# Side-chain changes in a minibinder against an SRPBCC domain protein

The target is an SRPBCC domain-containing protein from Methanobacteriaceae, and the sequence used may represent one domain of it.

Target sequence: MLVSDNDGKALVITRIFDAPRELVWETWTEPEIFKKWWGPKDFTTPVSRMDFRVGGEIFSCMRAPDGQDFCSKGVYIKIIDMELLVMTDSFADKDGSQVSPTYYGFSADFPNEMQLEVIFEGEDGKTRLTLKHSSINKLTKEELMDMRQGWDESLDKLAEYLDSELE

The binding site combines aromatic and other nonpolar side chains, including F43, F70, F106, F110 and M147, with acidic ones such as D42, D66, D109, D146 and E153. The binder is a helical protein of 74 residues that meets this surface through its second and third helices and the loop preceding the second.

Starting binder sequence: ELSIAEIIEEARAGRGLYIGLYIRARRAAEEIRARNPGLDDEEFERLYRYLLRRLKREYARGRRERERERERER

Co-folded model of the target and the binder:
């Protein structure tokens, strides 16, 4: 993981998955597969919907171990098949309406909207995935560390899913 | 790794993400079980729920205090 610019402008994480690019791409673009790995350790993802086109909406709810749901919605900004996803990311209620971060107990200073960029590069039967979370200039160091930990745990679950599918 | 006292203090300060409370509570409970392998699943769940509830309460309190300070500083 790289928080390369130290001024908190972007969170960048790079992972190598021992899986072909097409399979890794499917885990981000097929809602029934996305639900199997999304969220920190011990979270589940009971809801995921994807209108997979530029301008289409992605909506997901992850569920914490105590039963608390955290729903989010975004809009696909750019899609390059097998190479790139760019989308927005905001909190939403269960009906899909955007809500402020305070709806879920987050700080009022947490950004109302962030941007997520995911780059997929295939090489020798493996996939390099580079994830960039931007529009996070207002996040504190502690908030960035928590976000990074959540992503690391989610990506670990993705690796476990991919391993199980190929064994 | 942070002790229980340390994660409570971080929550009381209103630091980090709200979702981070779940991660920290789980890691603390896992650390306790690792040092106490006889701690069964029911005991683990009670410990986790206790820590999480405590952290949520402290975080909400810390957030309210920071909001009041901001209003006074205007």
């Amino acid at each position: 993981m790289l928080v390369s610019d130290n001024d908190g402008k972007a969170l960048v994480i790079t992972r190598i998955f021992d899986a072909p690019r097409e399979l890794v791409w499917e885990t981000w673009t097929e809602p029934e597969i996305f639900k199997k790995w999304w969220g920190p350790k011990d979270f589940t993802t009971p809801v995921s919907r994807m209108d997979f086109r530029v301008g289409g909406e992605i909506f997901s709810c992850m569920r914490a171990p105590d039963g608390q749901d955290f729903c989010s919605k975004g809009v696909y900004i750019k899609i390059i098949d097998m190479e790139l996803l760019v989308m927005t990311d905001s909190f939403a209620d269960k009906d899909g309406s955007q809500v402020s971060p305070t709806y879920y107990g987050f700080s009022a200073d947490f950004p109302n909207e962030m941007q997520l960029e995911v780059i997929f590069e295939g090489e020798d039967g493996k996939t390099r995935l580079t994830l960039k979370h931007s529009s996070i200039n207002k996040l504190t160091k502690e908030e960035l560390m928590d976000m990074r930990q959540g992503w690391d745990e989610s990506l670990d679950k993705l690796a476990e899913y991919l391993d199980s599918e190929l064994e | 790794e942070l002790s229980i006292a340390e994660i409570i203090e971080e929550a009381r300060a209103g630091r980090g993400l709200y979702i981070g409370l779940y991660i920290r509570a789980r890691r603390a409970a896992e650390e306790i079980r690792a040092r106490n392998p006889g701690l069964d699943d029911e005991e683990f769940e009670r410990l986790y729920r206790y820590l999480l509830r405590r952290l949520k309460r402290e975080y909400a309190r810390g957030r309210r205090e920071r909001e009041r300070e901001r209003e006074r500083e205007r």

All structures and outcomes described here are computed, and none has been checked by experiment. Each candidate is made from the best design so far and compared with it. Changes always refer to the binder, and target residues are identified as such.

## 1. Candidate R63S

R63S, in the third helix, is predicted to leave binding about the same. The arginine only grazes target F106 and S107, and the shorter serine makes no lasting contact, so there is apparently little to lose. The starting design is retained.

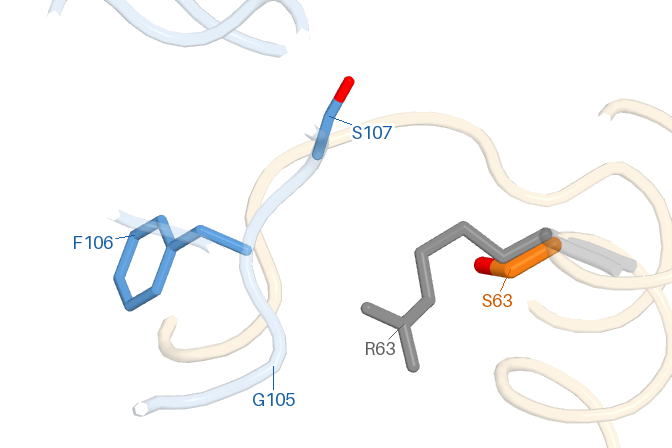
R63S beside target G105, F106 and S107, with the old side chain in gray, the new one in orange and target residues in blue. Each close-up shows one of several predicted models, with close polar atoms joined by dashes; some don't hold up in repeat predictions, and the text doesn't count them.

## 2. Candidate L17Y

The loop change L17Y is expected neither to help nor to hurt, and is not kept. Leucine rests against target F106, F110, E143, D146 and M147, with a backbone hydrogen bond to D146. Tyrosine loses that bond and the E143 contact. Gains elsewhere may compensate, including a salt bridge from binder R66 to target D109.

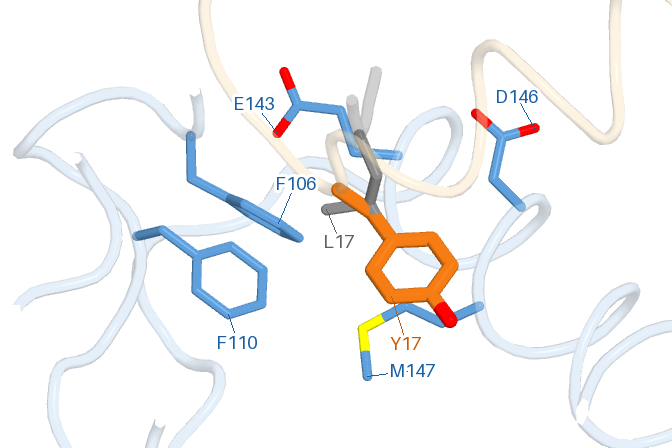
L17Y among target F106, F110, E143, D146 and M147.

## 3. Candidate R24N

R24N, in the second helix, makes little difference to predicted binding and is set aside. The neutral asparagine gives up a salt bridge with target D146 and scarcely reaches that residue. Either the bridge contributes little, or a new backbone hydrogen bond between binder R15 and target T140 offsets its loss.

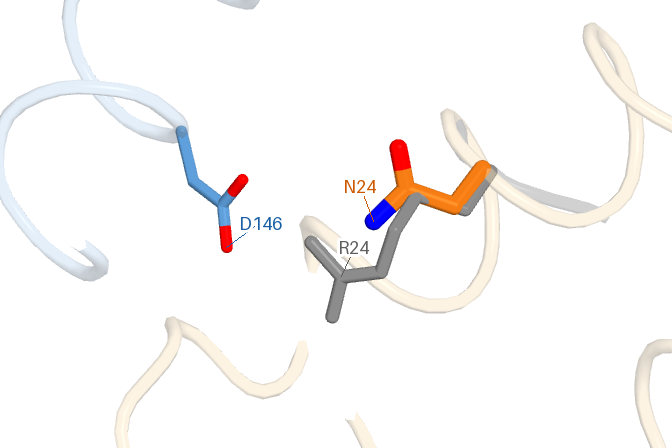
R24N near target D146.

## 4. Candidate Y18E

Y18E, also in the second helix, is predicted to impair binding. The tyrosine lies across target F70, Y104, G105 and F106, whereas glutamate retains only F70. A short, negatively charged side chain probably covers this aromatic patch poorly. The tyrosine stays.

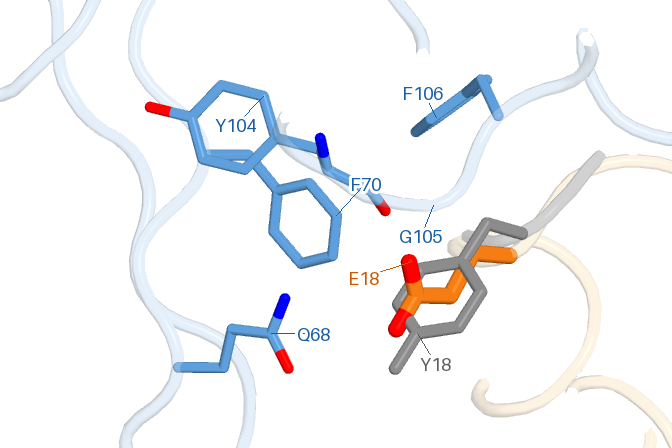
Y18E with target Q68, F70, Y104, G105 and F106.

## 5. Candidate L17N

With L17N, predicted binding is essentially unchanged. The polar asparagine still touches target F106 and F110 but loses leucine's contacts with E143, D146 and M147. Meanwhile, binder G16 gains a backbone hydrogen bond to target E143 and binder Y59 meets target F106, which may make up the difference. The change is not adopted.

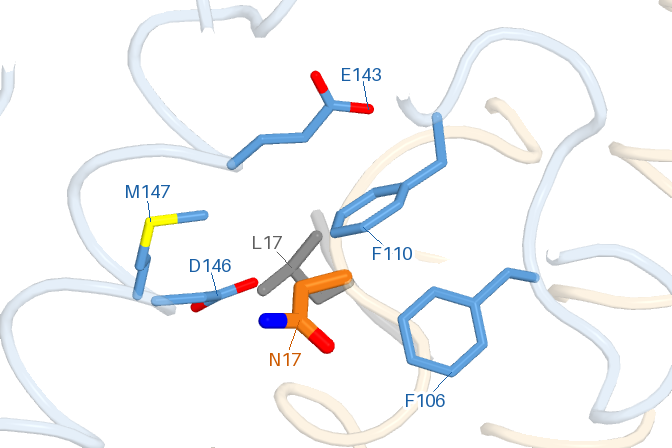
L17N in the region of target F106, F110, E143, D146 and M147.

## 6. Candidate Y18R

Y18R is expected to have no appreciable effect. Arginine preserves the tyrosine's contacts with target F70, G105 and F106, though not Y104, and binder I19 now reaches target M62. Unlike glutamate, arginine has a long chain and a flat, positive end suited to aromatic rings, which may explain the tolerance. The starting design remains the best design so far.

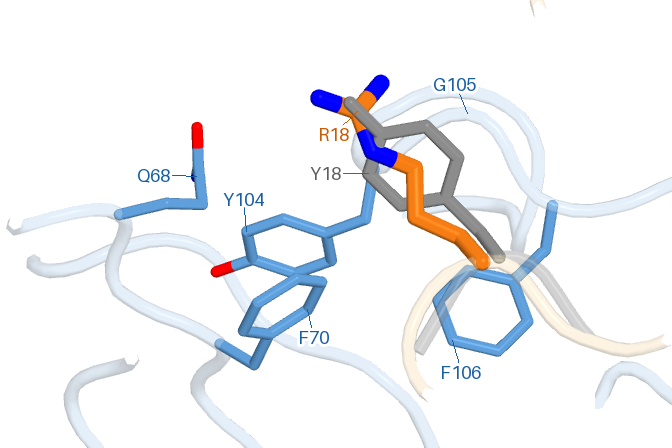
Y18R alongside target F70, Y104, G105 and F106.

## 7. Candidate R70K

Predicted binding holds steady with R70K, near the end of the third helix. Lysine keeps the positive charge and reproduces the arginine's salt bridge with target D109, consistent with the similar outcome. The change is not carried forward.

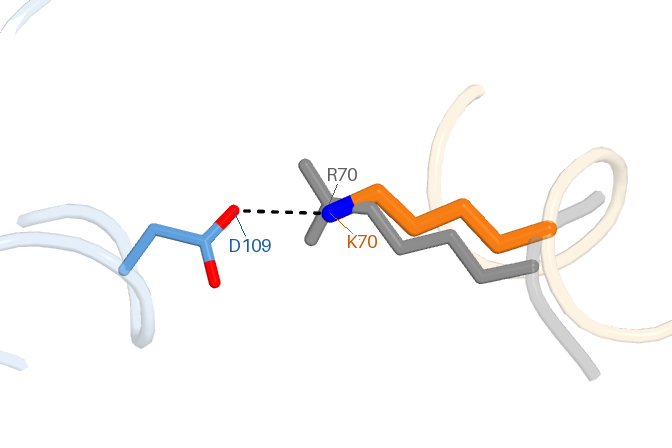
R70K opposite target D109.

## 8. Candidate R26G

R26G, in the second helix, is predicted neither to improve nor to impair binding. The arginine forms salt bridges with target D42 and E153 but also presses against the like-charged K41. Glycine removes attraction and repulsion together, so the effects may roughly cancel. The bridge from binder E30 to target K41 also disappears, while binder Y22 and R27 gain contacts. The arginine is retained.

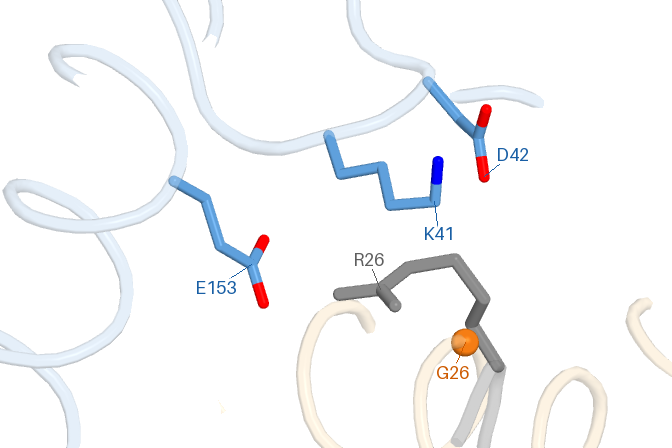
R26G facing target K41, D42 and E153.

## 9. Candidate E10D

E10D, which shortens an acidic side chain in the first helix, is predicted to improve binding. Neither residue has a persistent contact with the target, so no direct interaction explains the result. Elsewhere, binder R27 meets target Q149, binder Y59 forms a hydrogen bond to the backbone of target G105, and binder R70 loses its bridge to target D109. The effect may be indirect. This candidate becomes the best design so far.

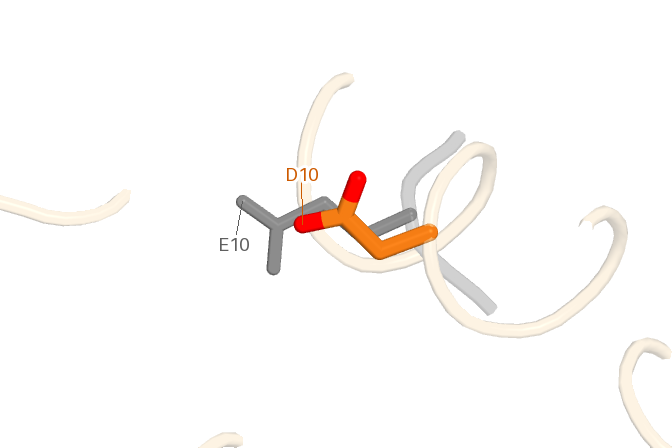
E10D, with no target residue near enough to be drawn.

## 10. Candidate Y18E

Made in the design carrying E10D, Y18E is expected to hurt binding severely and is discarded. Here the tyrosine contacts target F70, G105 and F106, while glutamate merely brushes Y104 and G105. Binder R70 regains its bridge to target D109, but this apparently cannot offset leaving the aromatic patch poorly covered.

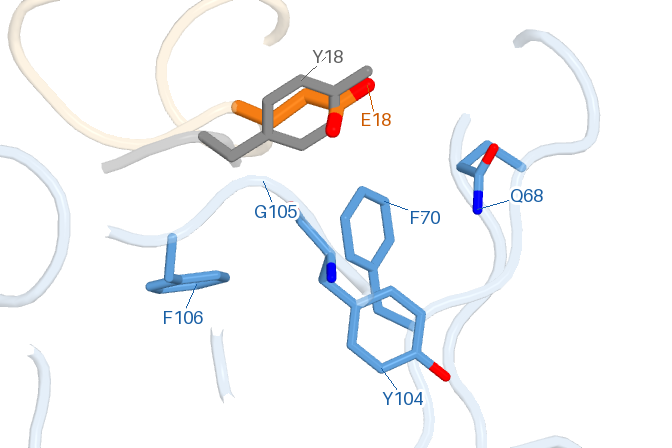
Y18E in the E10D design, near target F70, Y104, G105 and F106.

## 11. Candidate I23F

I23F, in the second helix, is expected to help. Isoleucine touches target P40 and Q149, and phenylalanine extends this to D146, G150 and E153. Because glycine has no side chain, G150 plausibly leaves room for a broad ring against the target helix.

Binder Y18 also regains target Y104, and binder K56 adds a hydrogen bond to target Q68. The losses are the contacts of binder R15 with target E142 and binder I19 with target F70, and the bridge from binder R26 to target D42. E10D+I23F is now the best design so far.

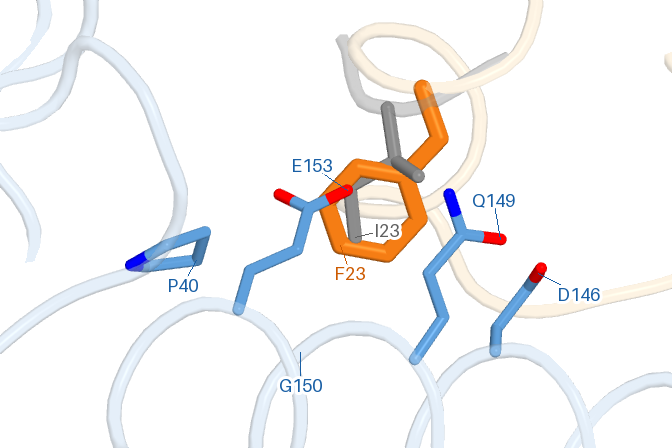
I23F against target P40, D146, Q149, G150 and E153.

## 12. Candidate F23M

Replacing that ring through F23M is predicted to impair binding. Methionine reaches the same target residues, P40, D146, Q149, G150 and E153, so the contacts alone do not account for the decline. A rigid, flat ring may fill the space better than either flexible methionine or branched isoleucine. Phenylalanine is kept.

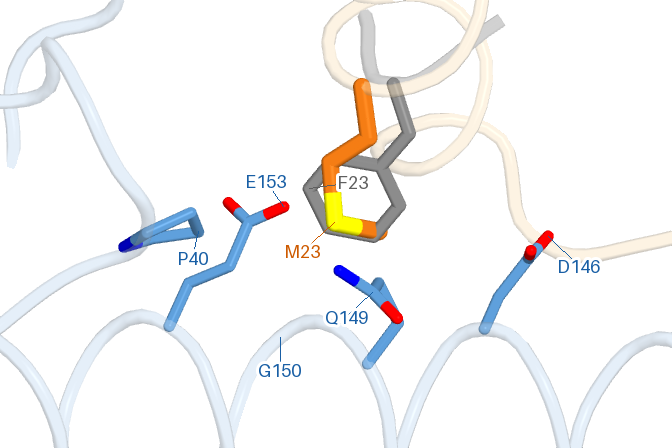
F23M with target P40, D146, Q149, G150 and E153.

## 13. Candidate R49K

R49K, in the third helix, leaves predicted binding much as it is and is not adopted. The arginine donates a hydrogen bond to the backbone of target P65, whereas lysine makes only glancing contact there. That bond appears dispensable.

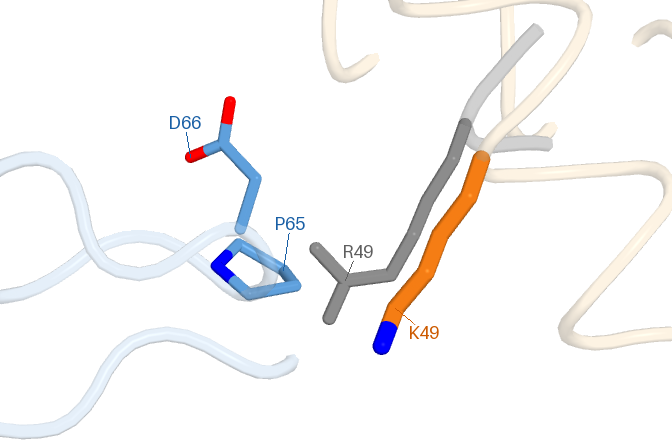
R49K beside target P65 and D66.

## 14. Candidate R49L

No meaningful effect on binding is expected from R49L. Leucine cannot make the arginine's hydrogen bond to target P65 and leans against D66 instead. The position thus seems to need neither that bond nor a positive charge. The best design so far is unchanged.

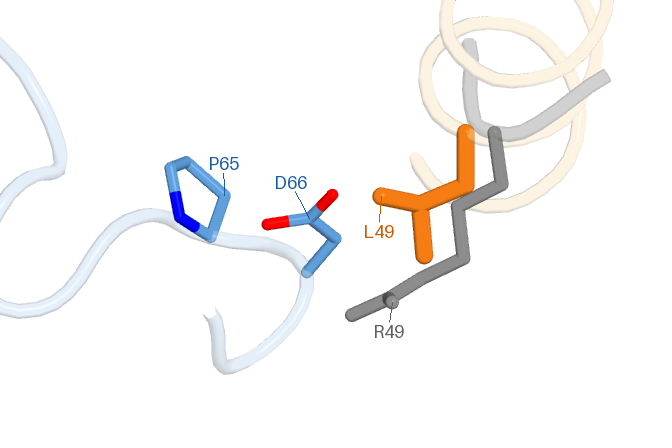
R49L next to target P65 and D66.

## 15. Candidate Y50R

The neighbouring change Y50R is predicted to be neutral for binding. Neither tyrosine nor arginine engages the target consistently, so the added positive charge presumably finds no partner there. The change is left out.

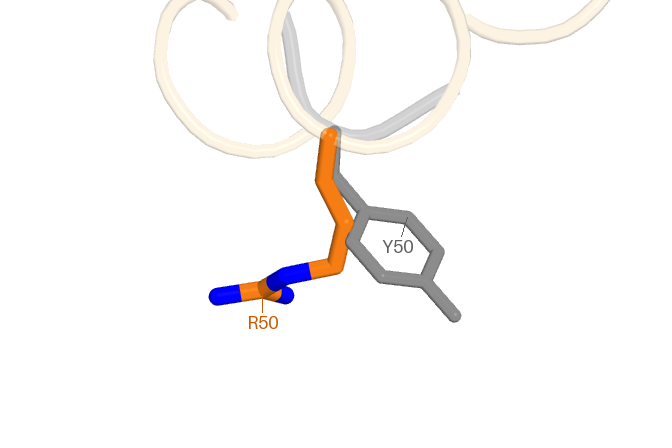
Y50R, too far from the target for any of its residues to be drawn.

## 16. Candidate L17F

L17F is expected to hurt binding. Phenylalanine keeps all of leucine's contacts, including the backbone hydrogen bond to target D146, and adds target L139, so the contacts do not explain the outcome. Bulk alone is also a doubtful cause, since tyrosine is tolerated here, albeit in the starting design. Leucine remains.

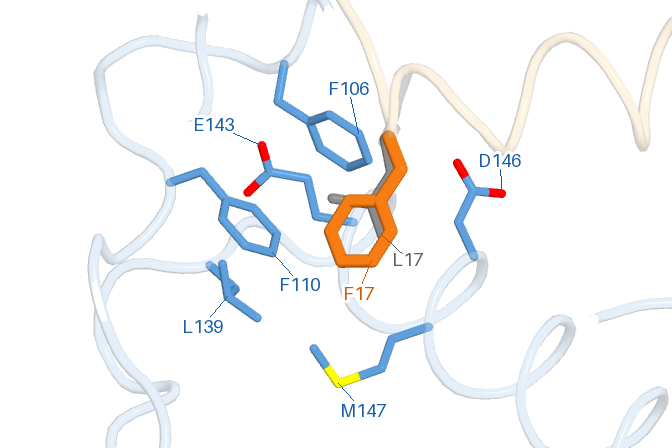
L17F among target F106, F110, L139, E143, D146 and M147.

## 17. Candidate Y22R

Y22R, in the second helix, is predicted to impair binding greatly. The tyrosine nestles among target F43, A64, P65, D66 and F70 and forms hydrogen bonds to D66 and Q68. With arginine, the binder cannot be placed reliably on the target, so no new contacts can be described. The pocket probably needs the combination of a ring for its nonpolar surface and a hydroxyl for its polar edge. The change is rejected.

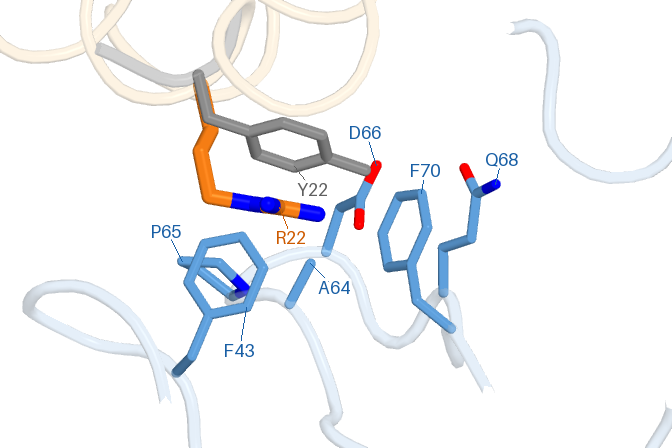
Y22R laid onto the earlier design's pose, with target F43, A64, P65, D66, Q68 and F70.

## 18. Candidate R70K

In the E10D+I23F design, R70K is expected to make little difference and is not kept. The arginine again has its salt bridge to target D109, but this time lysine forms no stable contact, while binder Y59 gains a hydrogen bond to the backbone of target G105. Similar outcomes with and without the bridge suggest that it is a minor contributor.

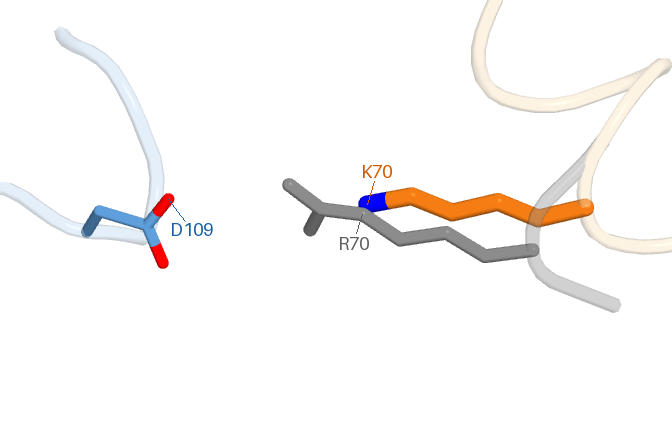
R70K in the E10D+I23F design, near target D109.

## What the target wants from a binder

The best design overall is E10D+I23F. Its interface is modelled with confidence, and its predicted binding is far better than that of the starting design.

Final binder sequence: ELSIAEIIEDARAGRGLYIGLYFRARRAAEEIRARNPGLDDEEFERLYRYLLRRLKREYARGRRERERERERER

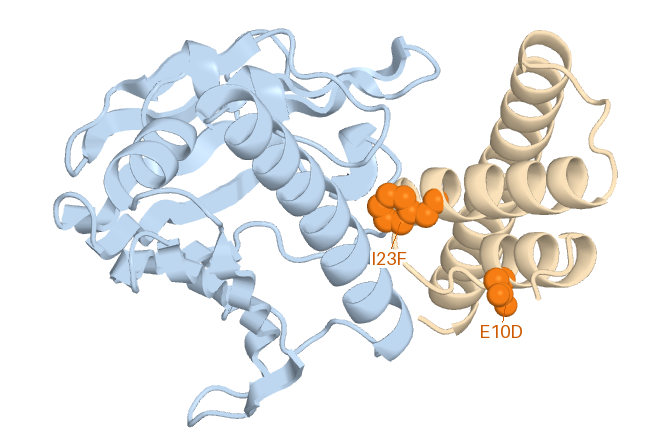
The final complex, with the target in pale blue, the binder in pale orange and the changed side chains, E10D and I23F, as orange spheres.

The predictions favor an interface carried by large side chains on the binder's second helix. Position 22 favors tyrosine, filling the pocket by target F43 and F70 and bonding to D66 and Q68. Position 23 favors phenylalanine over isoleucine or methionine, against target P40 and the helix around G150. Position 18 needs to cover target F70, G105 and F106, as tyrosine does and arginine can. In the preceding loop, leucine suits position 17, although tyrosine and asparagine are tolerated in the starting design. Aspartate is favored at position 10 for reasons that remain unclear.

The charged contacts from binder positions 24, 26, 49 and 70 appear individually expendable, while the salt bridge from binder K56 to target D66 is untested. The predictions argue most strongly against glutamate at position 18 and arginine at 22, and also against methionine at 23 and phenylalanine at 17. On this acid-rich site, they favor well-fitted aromatic side chains more clearly than any of the salt bridges examined.